Client: My target is a DUF7669 domain-containing protein from Clostridium, possibly just one domain of it.

Target sequence: MSKEYNCRIEVREAAIAVITEKGENSFTPTEIIDYLRNKGTIYSESTIRTHIISRCCKNAPANHGSRYEDFERTDTGSYKVLGI

Starting antibody Fv: VH: EVHLVESGGALVKPGGSLKLSCAASGFTFSKKVMSWVRQTPDKRLEWVATIMYTGSSSYYPDSVKGQFTISRDNAKNTLYLQMSSLKSEDTAMYYCSISEDFAMAYWGQGTSVTVSS VL: DVLMTQTPLSLPVSLGDQASISCKSSQSVVKILGLTLLEWYLQKPGQSPKLLVYKVSNRFSGVPDRFSGSGSGTDFTLKISRVEAEDLGTYYCFQANLGTRAFGGGTKLEIK

Here is the predicted structure of the unmutated complex.
Amino acid sequence: MSKEYNCRIEVREAAIAVITEKGENSFTPTEIIDYLRNKGTIYSESTIRTHIISRCCKNAPANHGSRYEDFERTDTGSYKVLGI
Amino acid sequence: EVHLVESGGALVKPGGSLKLSCAASGFTFSKKVMSWVRQTPDKRLEWVATIMYTGSSSYYPDSVKGQFTISRDNAKNTLYLQMSSLKSEDTAMYYCSISEDFAMAYWGQGTSVTVSS
Amino acid sequence: DVLMTQTPLSLPVSLGDQASISCKSSQSVVKILGLTLLEWYLQKPGQSPKLLVYKVSNRFSGVPDRFSGSGSGTDFTLKISRVEAEDLGTYYCFQANLGTRAFGGGTKLEIK
Repeated sequence: MSKEYNCRIEVREAAIAVITEKGENSFTPTEIIDYLRNKGTIYSESTIRTHIISRCCKNAPANHGSRYEDFERTDTGSYKVLGI
Repeated sequence: EVHLVESGGALVKPGGSLKLSCAASGFTFSKKVMSWVRQTPDKRLEWVATIMYTGSSSYYPDSVKGQFTISRDNAKNTLYLQMSSLKSEDTAMYYCSISEDFAMAYWGQGTSVTVSS
Repeated sequence: DVLMTQTPLSLPVSLGDQASISCKSSQSVVKILGLTLLEWYLQKPGQSPKLLVYKVSNRFSGVPDRFSGSGSGTDFTLKISRVEAEDLGTYYCFQANLGTRAFGGGTKLEIK
């Protein structure tokens, strides 16, 4: 698995864990970063944010190069997990 | 051995405030998601707060949002619940708990809060 | 709001009997990757609740295999194959799926 694909997996698993503890399908990049740092992630805060905001976001802004449809932006700074 | 000990329960008047504590030992405190759950006199259980590892994120049901604040001090291995504007329906035994695999795997013995005129 | 309804409210048994407790959700819950976060807790008299079963059917550490959980959708069941004195108390279901973070009202398992 590529380093980039493994970050996608960690971010998706973290988002699922956060919304589960929250009881609501809504998360912020900060919540994901806090979770992943506690789990000893090798990925930087910047890499994690880029995955959430762009690479893994279905409705990322134009020219962001979305590759995956794991998340959808619901409001400024807020996202939900898709396909659950 | 996991130990959780709640304290700070008291008799308070309506509109009052109270801060509960949960002292923890026997595990790495900063690595655990923690919650407060209350049991009312009719024996019903209600989840009331959850706090993530660093304390930067916390979550509440609508019934207590804006009224209760969960916090933690990872240096002291202590969980807190600040309660304000207390009402008679807040009368309950308050338990702290540790989440494992999203379940409340370990519970303290509880501290009693009574809100009465 | 999601209501978790347990039946029966009280379940009188003789030691050695089989017991069955039902938990029903008022709404279908959003699964998380096909995962149903349905739990069972036992509260013995004078004690705090203890986790018995999580994710519908997984027994927590130290829980005897006479306890088994099952179910899906809105309907869940806890079974005790042979009731022992240490099993007496109040059983609560809890659902932690999105929008359904709630306990059932409890079922008291007691001697006839």

How does this design sit?

Consultant: All structures and binding effects here are computed estimates, untested by experiment. Numbering runs sequentially along each chain; binder residues are marked VH or VL, and the rest are the target's.

The Fv covers two helical stretches and the loop between them. On the first, VH V33 and VH M52 lie against E21, and VH F102 spans A17, T20 and E21. On the second, VH Y53 rests against Y35 and N38, while VH T54 and VH Y59 hydrogen-bond to D34 and E31. VL L98 and VL G99 meet the loop around G23.

Client: True or false: VH T54→S would cost the binder some predicted binding.

Consultant: False; it is predicted to gain binding. Threonine in this CDR-H2 position leans against D34 and hydrogen-bonds to it. Serine keeps that bond and adds one through its backbone, perhaps because shedding the methyl lets the loop settle closer. This variant becomes the running best, the base for further substitutions.

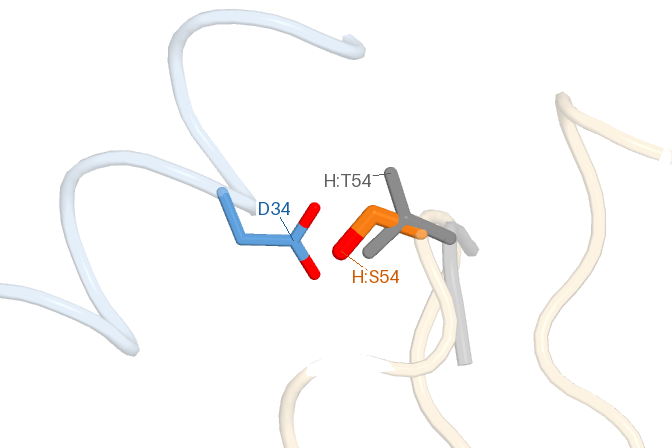
VH T54→S beside target D34, with the old side chain gray, the new one orange and the target blue. In every panel, a dashed line is a polar contact in that particular model; the text counts only contacts that most of the models share.

Client: Hypothetically, would VH Y53→V make binding worse or better?

Consultant: Much worse, by prediction. Valine still touches Y35 and N38, but VH S30 and VH K31 lose their hydrogen bonds to N38, and VH F102 leaves T20. New bonds to K39 and E21 apparently cannot compensate. A short, branched side chain may support this region less well than a flat ring.

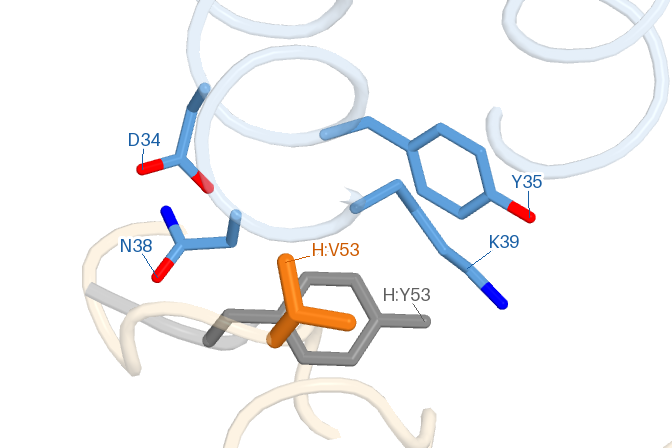
VH Y53→V with target D34, Y35, N38 and K39.

Client: Is VH S99→Y likely to strengthen binding?

Consultant: No, it is predicted to weaken it greatly. This CDR-H3 serine only grazes E21. Tyrosine finds no lasting contact, and VH V33 and VH M52 both lose E21, suggesting that the rigid ring disturbs the fit around the glutamate.

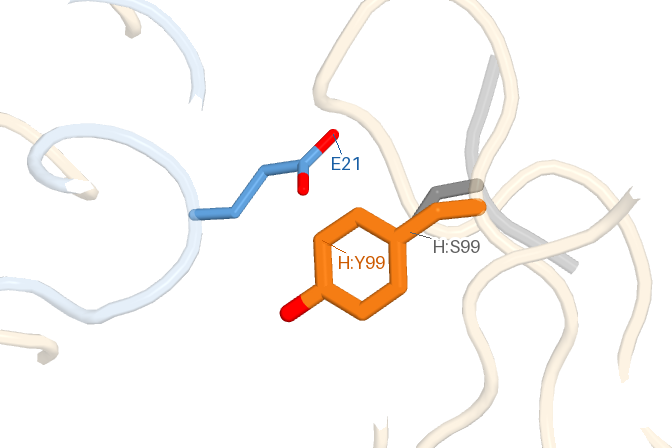
VH S99→Y with target E21.

Client: Determine whether predicted binding rises after VL L33→D with VL A96→K.

Consultant: Yes, it rises in the model. In CDR-L1, aspartate keeps leucine's contact with I16 and adds a salt bridge to R12. In CDR-L3, where alanine just brushes T20, lysine lies along it and forms a salt bridge with E21. VH S99 also gains a hydrogen bond to E21. Charge pairing plausibly explains the gain, though neither substitution can be credited alone. Both join the running best.

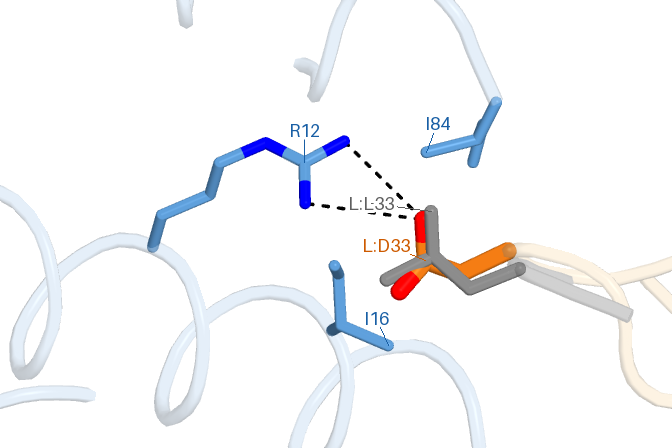
VL L33→D with target R12, I16 and I84.

Client: True or false: VH Y59→F with VL L37→E would cost some predicted binding.

Consultant: True, and the predicted loss is large. No reliable bound arrangement emerges, so the new contacts are unknown. Phenylalanine lacks the hydroxyl that VH Y59 offers E31, and glutamate puts an acid where VL L37 sits near T20, on an already acidic stretch. Either could be responsible.

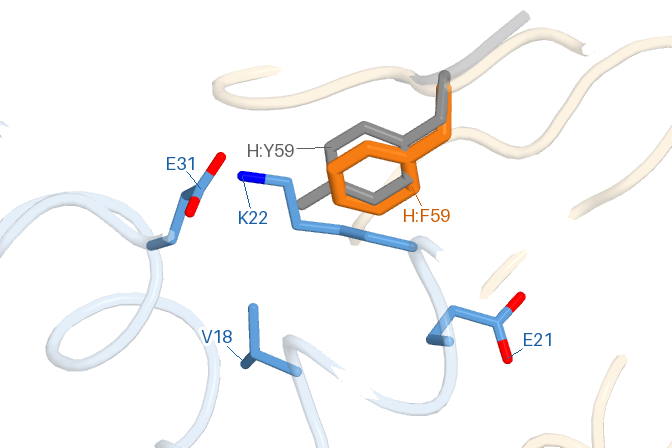
VH Y59→F with target V18, E21, K22 and E31.

Client: Would VL L98→F make binding worse or better?

Consultant: Neither, in the prediction. Leucine nestles against I19, E24 and N25; phenylalanine trades those contacts for a backbone hydrogen bond with G23. The salt bridge from VL D33 to R12 goes, while VH Y53 gains contact with D34. Gains and losses seem to cancel, and leucine stays.

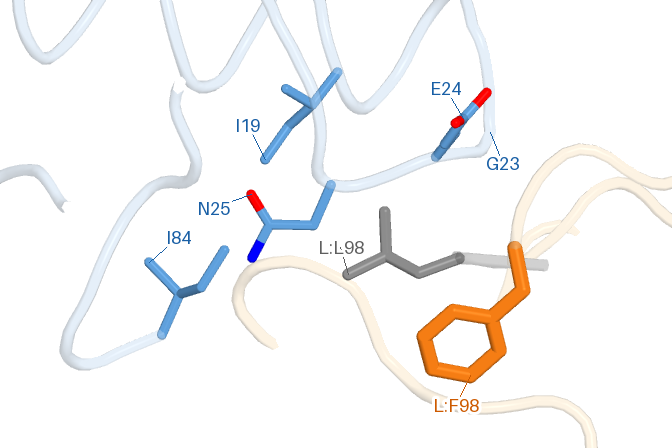
VL L98→F with target I19, G23, E24, N25 and I84.

Client: Is VH S56→T likely to strengthen binding?

Consultant: No, it is expected to be neutral. Both residues only skim D34 from CDR-H2, so the extra methyl seems to find nothing to grip.

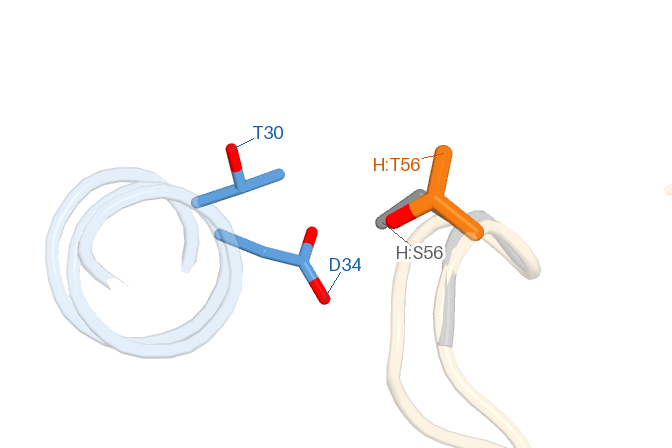
VH S56→T with target T30 and D34.

Client: Does predicted binding rise after VH S30→K with VH F102→R?

Consultant: No, it is predicted to fall. Lysine preserves the CDR-H1 backbone bond to N38. Arginine, however, only brushes the A17, T20 and E21 surface that phenylalanine covers, and VH S99 loses its bond to E21. Losing the ring is the likelier cause, though the pairing leaves that unproven.

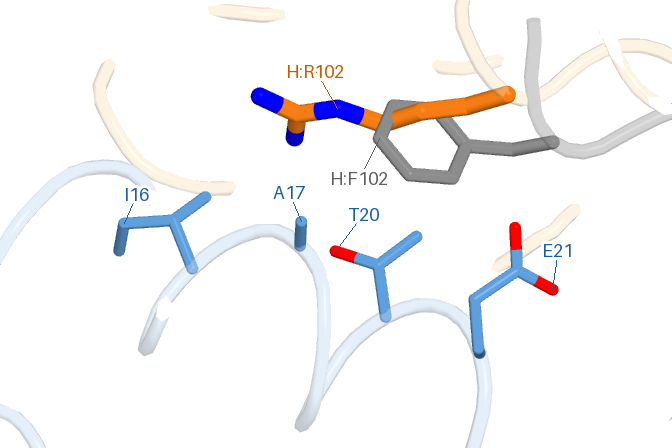
VH F102→R with target I16, A17, T20 and E21.

Client: True or false: VH S56→K would cost some predicted binding.

Consultant: False; predicted binding is retained. In place of serine's faint contact with D34, lysine comes near the similarly charged R37. A flexible side chain at the rim can presumably tolerate that, but it brings no benefit.

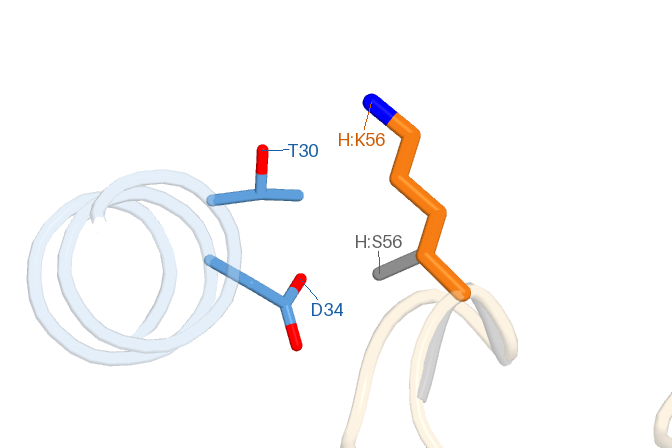
VH S56→K with target T30 and D34.

Client: Hypothetically, would VL L98→I make binding worse or better?

Consultant: Neither, as modeled. Isoleucine keeps E24 and N25 but loses I19, and VL K96 slips off T20. This loop appears to accept differently shaped hydrophobic side chains. The running best is unchanged.

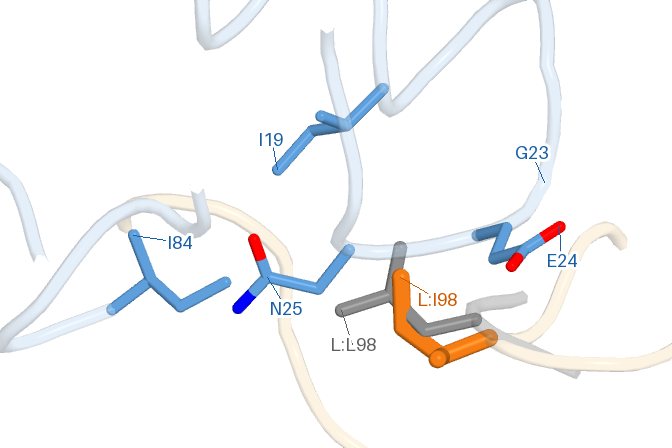
VL L98→I with target I19, G23, E24, N25 and I84.

Client: Is VH Y53→H likely to strengthen binding?

Consultant: No, the prediction is neutral. Histidine holds Y35 and N38 as tyrosine does, while hydrogen bonding to D34 passes from VH S54 to VH S56. Set beside valine's result, this suggests that a flat ring is what the position needs.

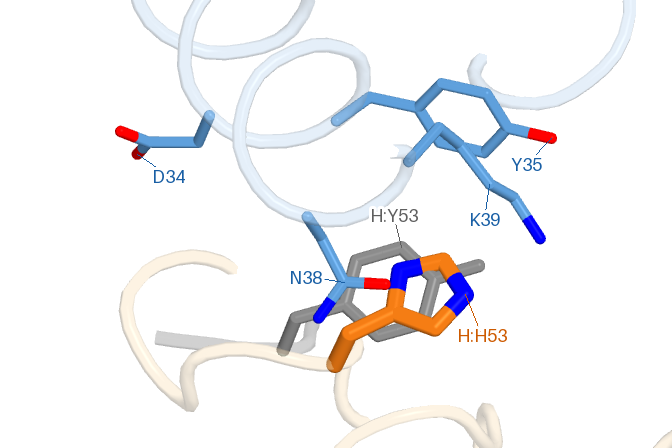
VH Y53→H with target D34, Y35, N38 and K39.

Client: Determine whether predicted binding rises after VH S56→A.

Consultant: No, it stays flat in the model. Without the hydroxyl, even the fleeting touch on D34 fades. With threonine and lysine also neutral, this position seems to contribute little.

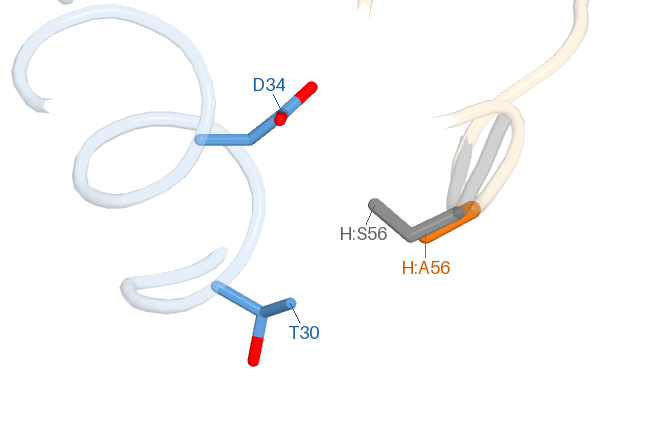
VH S56→A with target T30 and D34.

Client: True or false: VH S99→K would cost some predicted binding.

Consultant: False; predicted binding improves. Serine's hydrogen bond to E21 becomes a salt bridge, alongside the one from VL K96. VH V33 loses E21, but VL K96 now bonds to the T20 backbone and VL D33 reaches I84. Lysine is large, like tyrosine, but its flexibility and positive tip probably let it reach the glutamate without crowding. It enters the running best.

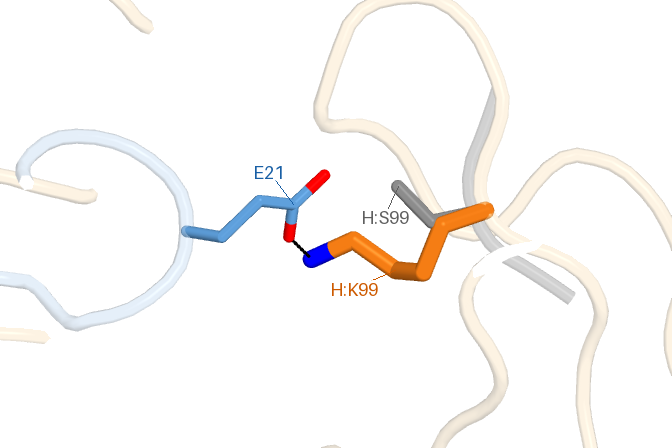
VH S99→K with target E21.

Client: Would VH F102→R with VL I32→Y make binding worse or better?

Consultant: Far worse, the model indicates. Arginine hydrogen-bonds to T20 but gives up phenylalanine's hold on A17 and E21. Tyrosine lies against I19 and T20, where isoleucine scarcely reaches. Meanwhile VL K96 loses both its E21 salt bridge and its T20 backbone bond. Arginine may crowd an already positive patch; both variants containing it fare worse, but neither isolates it.

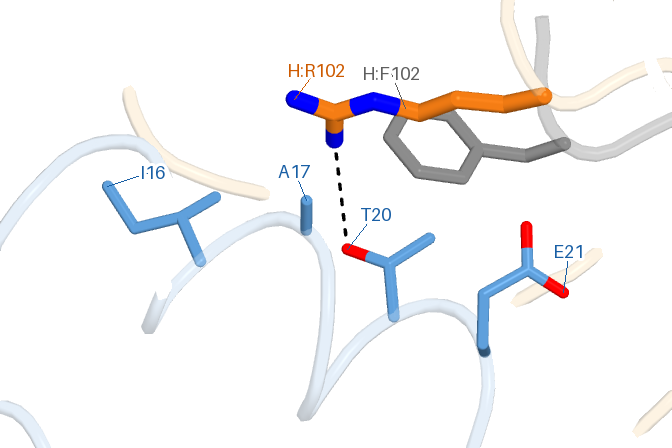
VH F102→R with target I16, A17, T20 and E21.

Client: With VH K99 in place, is VL L98→I likely to strengthen binding?

Consultant: No, it is again predicted to be neutral. Isoleucine retains E24 and N25 while releasing I19 and G23. VL D33 also loses I84, and VL K96 its bond to T20, with little apparent cost.

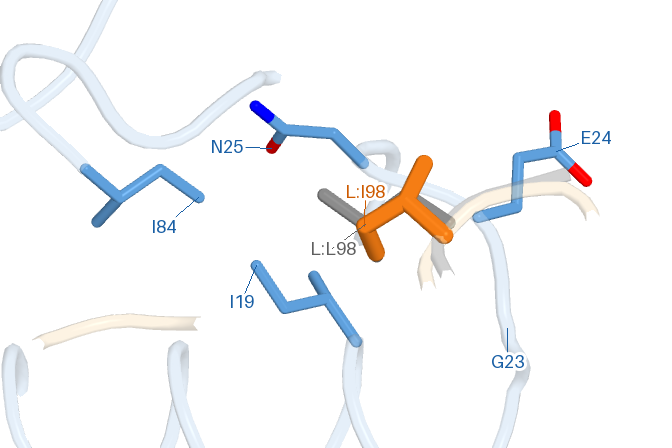
VL L98→I with target I19, G23, E24, N25 and I84.

Client: Does predicted binding rise after VH D101→N with VL D33→N?

Consultant: No, it stays level in the prediction. Neither residue at VH 101 has a lasting target contact. Asparagine at VL 33 keeps I16 and I84 but loses the R12 salt bridge, while VH V33 regains E21 and VH Y53 bonds to D34 through its backbone. The bridge may be dispensable, or these gains may mask its loss. Both aspartates stay.

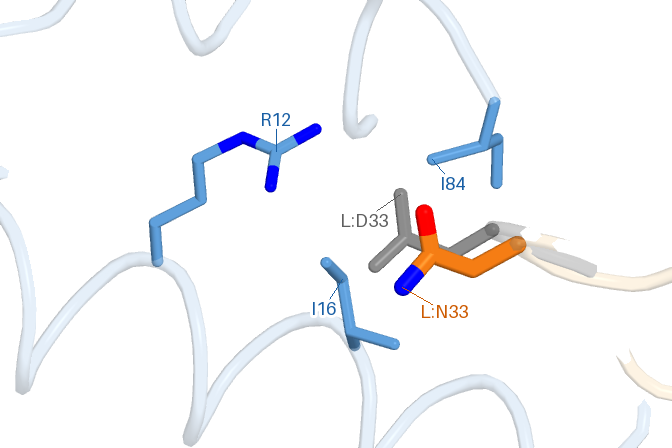
VL D33→N with target R12, I16 and I84.

Client: True or false: VH F102→Y would cost some predicted binding.

Consultant: False; binding is expected to hold. Tyrosine covers the same A17, T20 and E21 surface, and its hydroxyl finds no partner, so the ring seems to do the work.

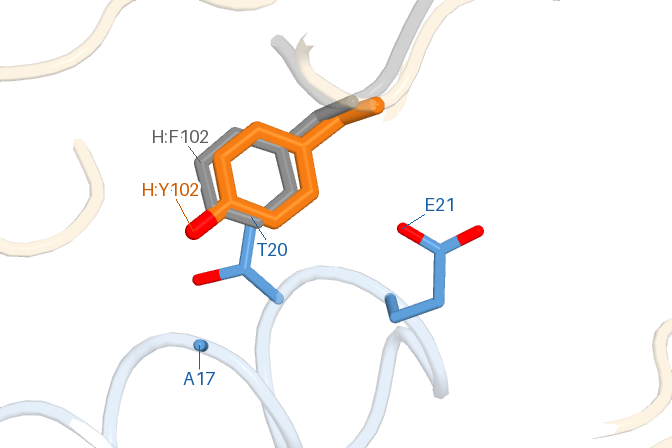
VH F102→Y with target A17, T20 and E21.

Client: Hypothetically, would VL L37→F make binding worse or better?

Consultant: Neither, by prediction. Leucine now only grazes T20, and phenylalanine presses against it, but VL K96 loses its bond to that residue's backbone. The exchange looks even, so leucine stays.

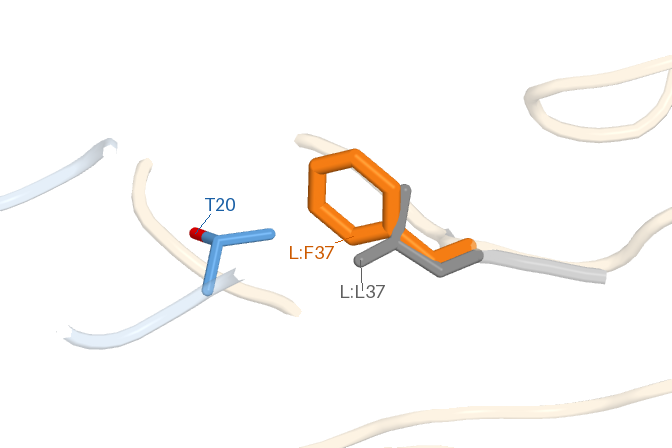
VL L37→F with target T20.

Client: Which design is best overall?

Consultant: The one carrying VH T54→S, VH S99→K, VL L33→D and VL A96→K. It is predicted to bind far better than the start, with a confidently modeled interface.

Final sequence: VH: EVHLVESGGALVKPGGSLKLSCAASGFTFSKKVMSWVRQTPDKRLEWVATIMYSGSSSYYPDSVKGQFTISRDNAKNTLYLQMSSLKSEDTAMYYCSIKEDFAMAYWGQGTSVTVSS VL: DVLMTQTPLSLPVSLGDQASISCKSSQSVVKIDGLTLLEWYLQKPGQSPKLLVYKVSNRFSGVPDRFSGSGSGTDFTLKISRVEAEDLGTYYCFQKNLGTRAFGGGTKLEIK

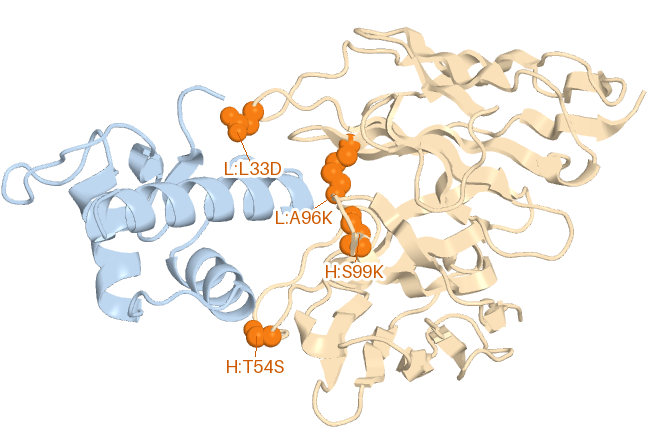
The final complex, with the target pale blue, the binder pale orange and side chains that differ from the start as orange spheres.

Client: What does this target want from a binder?

Consultant: The predictions favor positive charge directed at E21, from lysines at VH 99 and VL 96, with the clearer evidence for VH 99. They favor rings against the helices: phenylalanine or tyrosine at VH 102 over A17, T20 and E21, and tyrosine or histidine at VH 53 against Y35 and N38. D34 suits a small hydrogen-bonding serine at VH 54, and VH Y59 is worth keeping for E31.

The edges look more forgiving. VL 98 accepts several hydrophobic side chains, VH 56 tolerates every substitution tried, and aspartate at VL 33 complements R12 without appearing essential.

The predictions argue against valine at VH 53 and tyrosine at VH 99. Arginine at VH 102, phenylalanine at VH 59 and glutamate at VL 37 also warrant caution, although each is seen only alongside another substitution.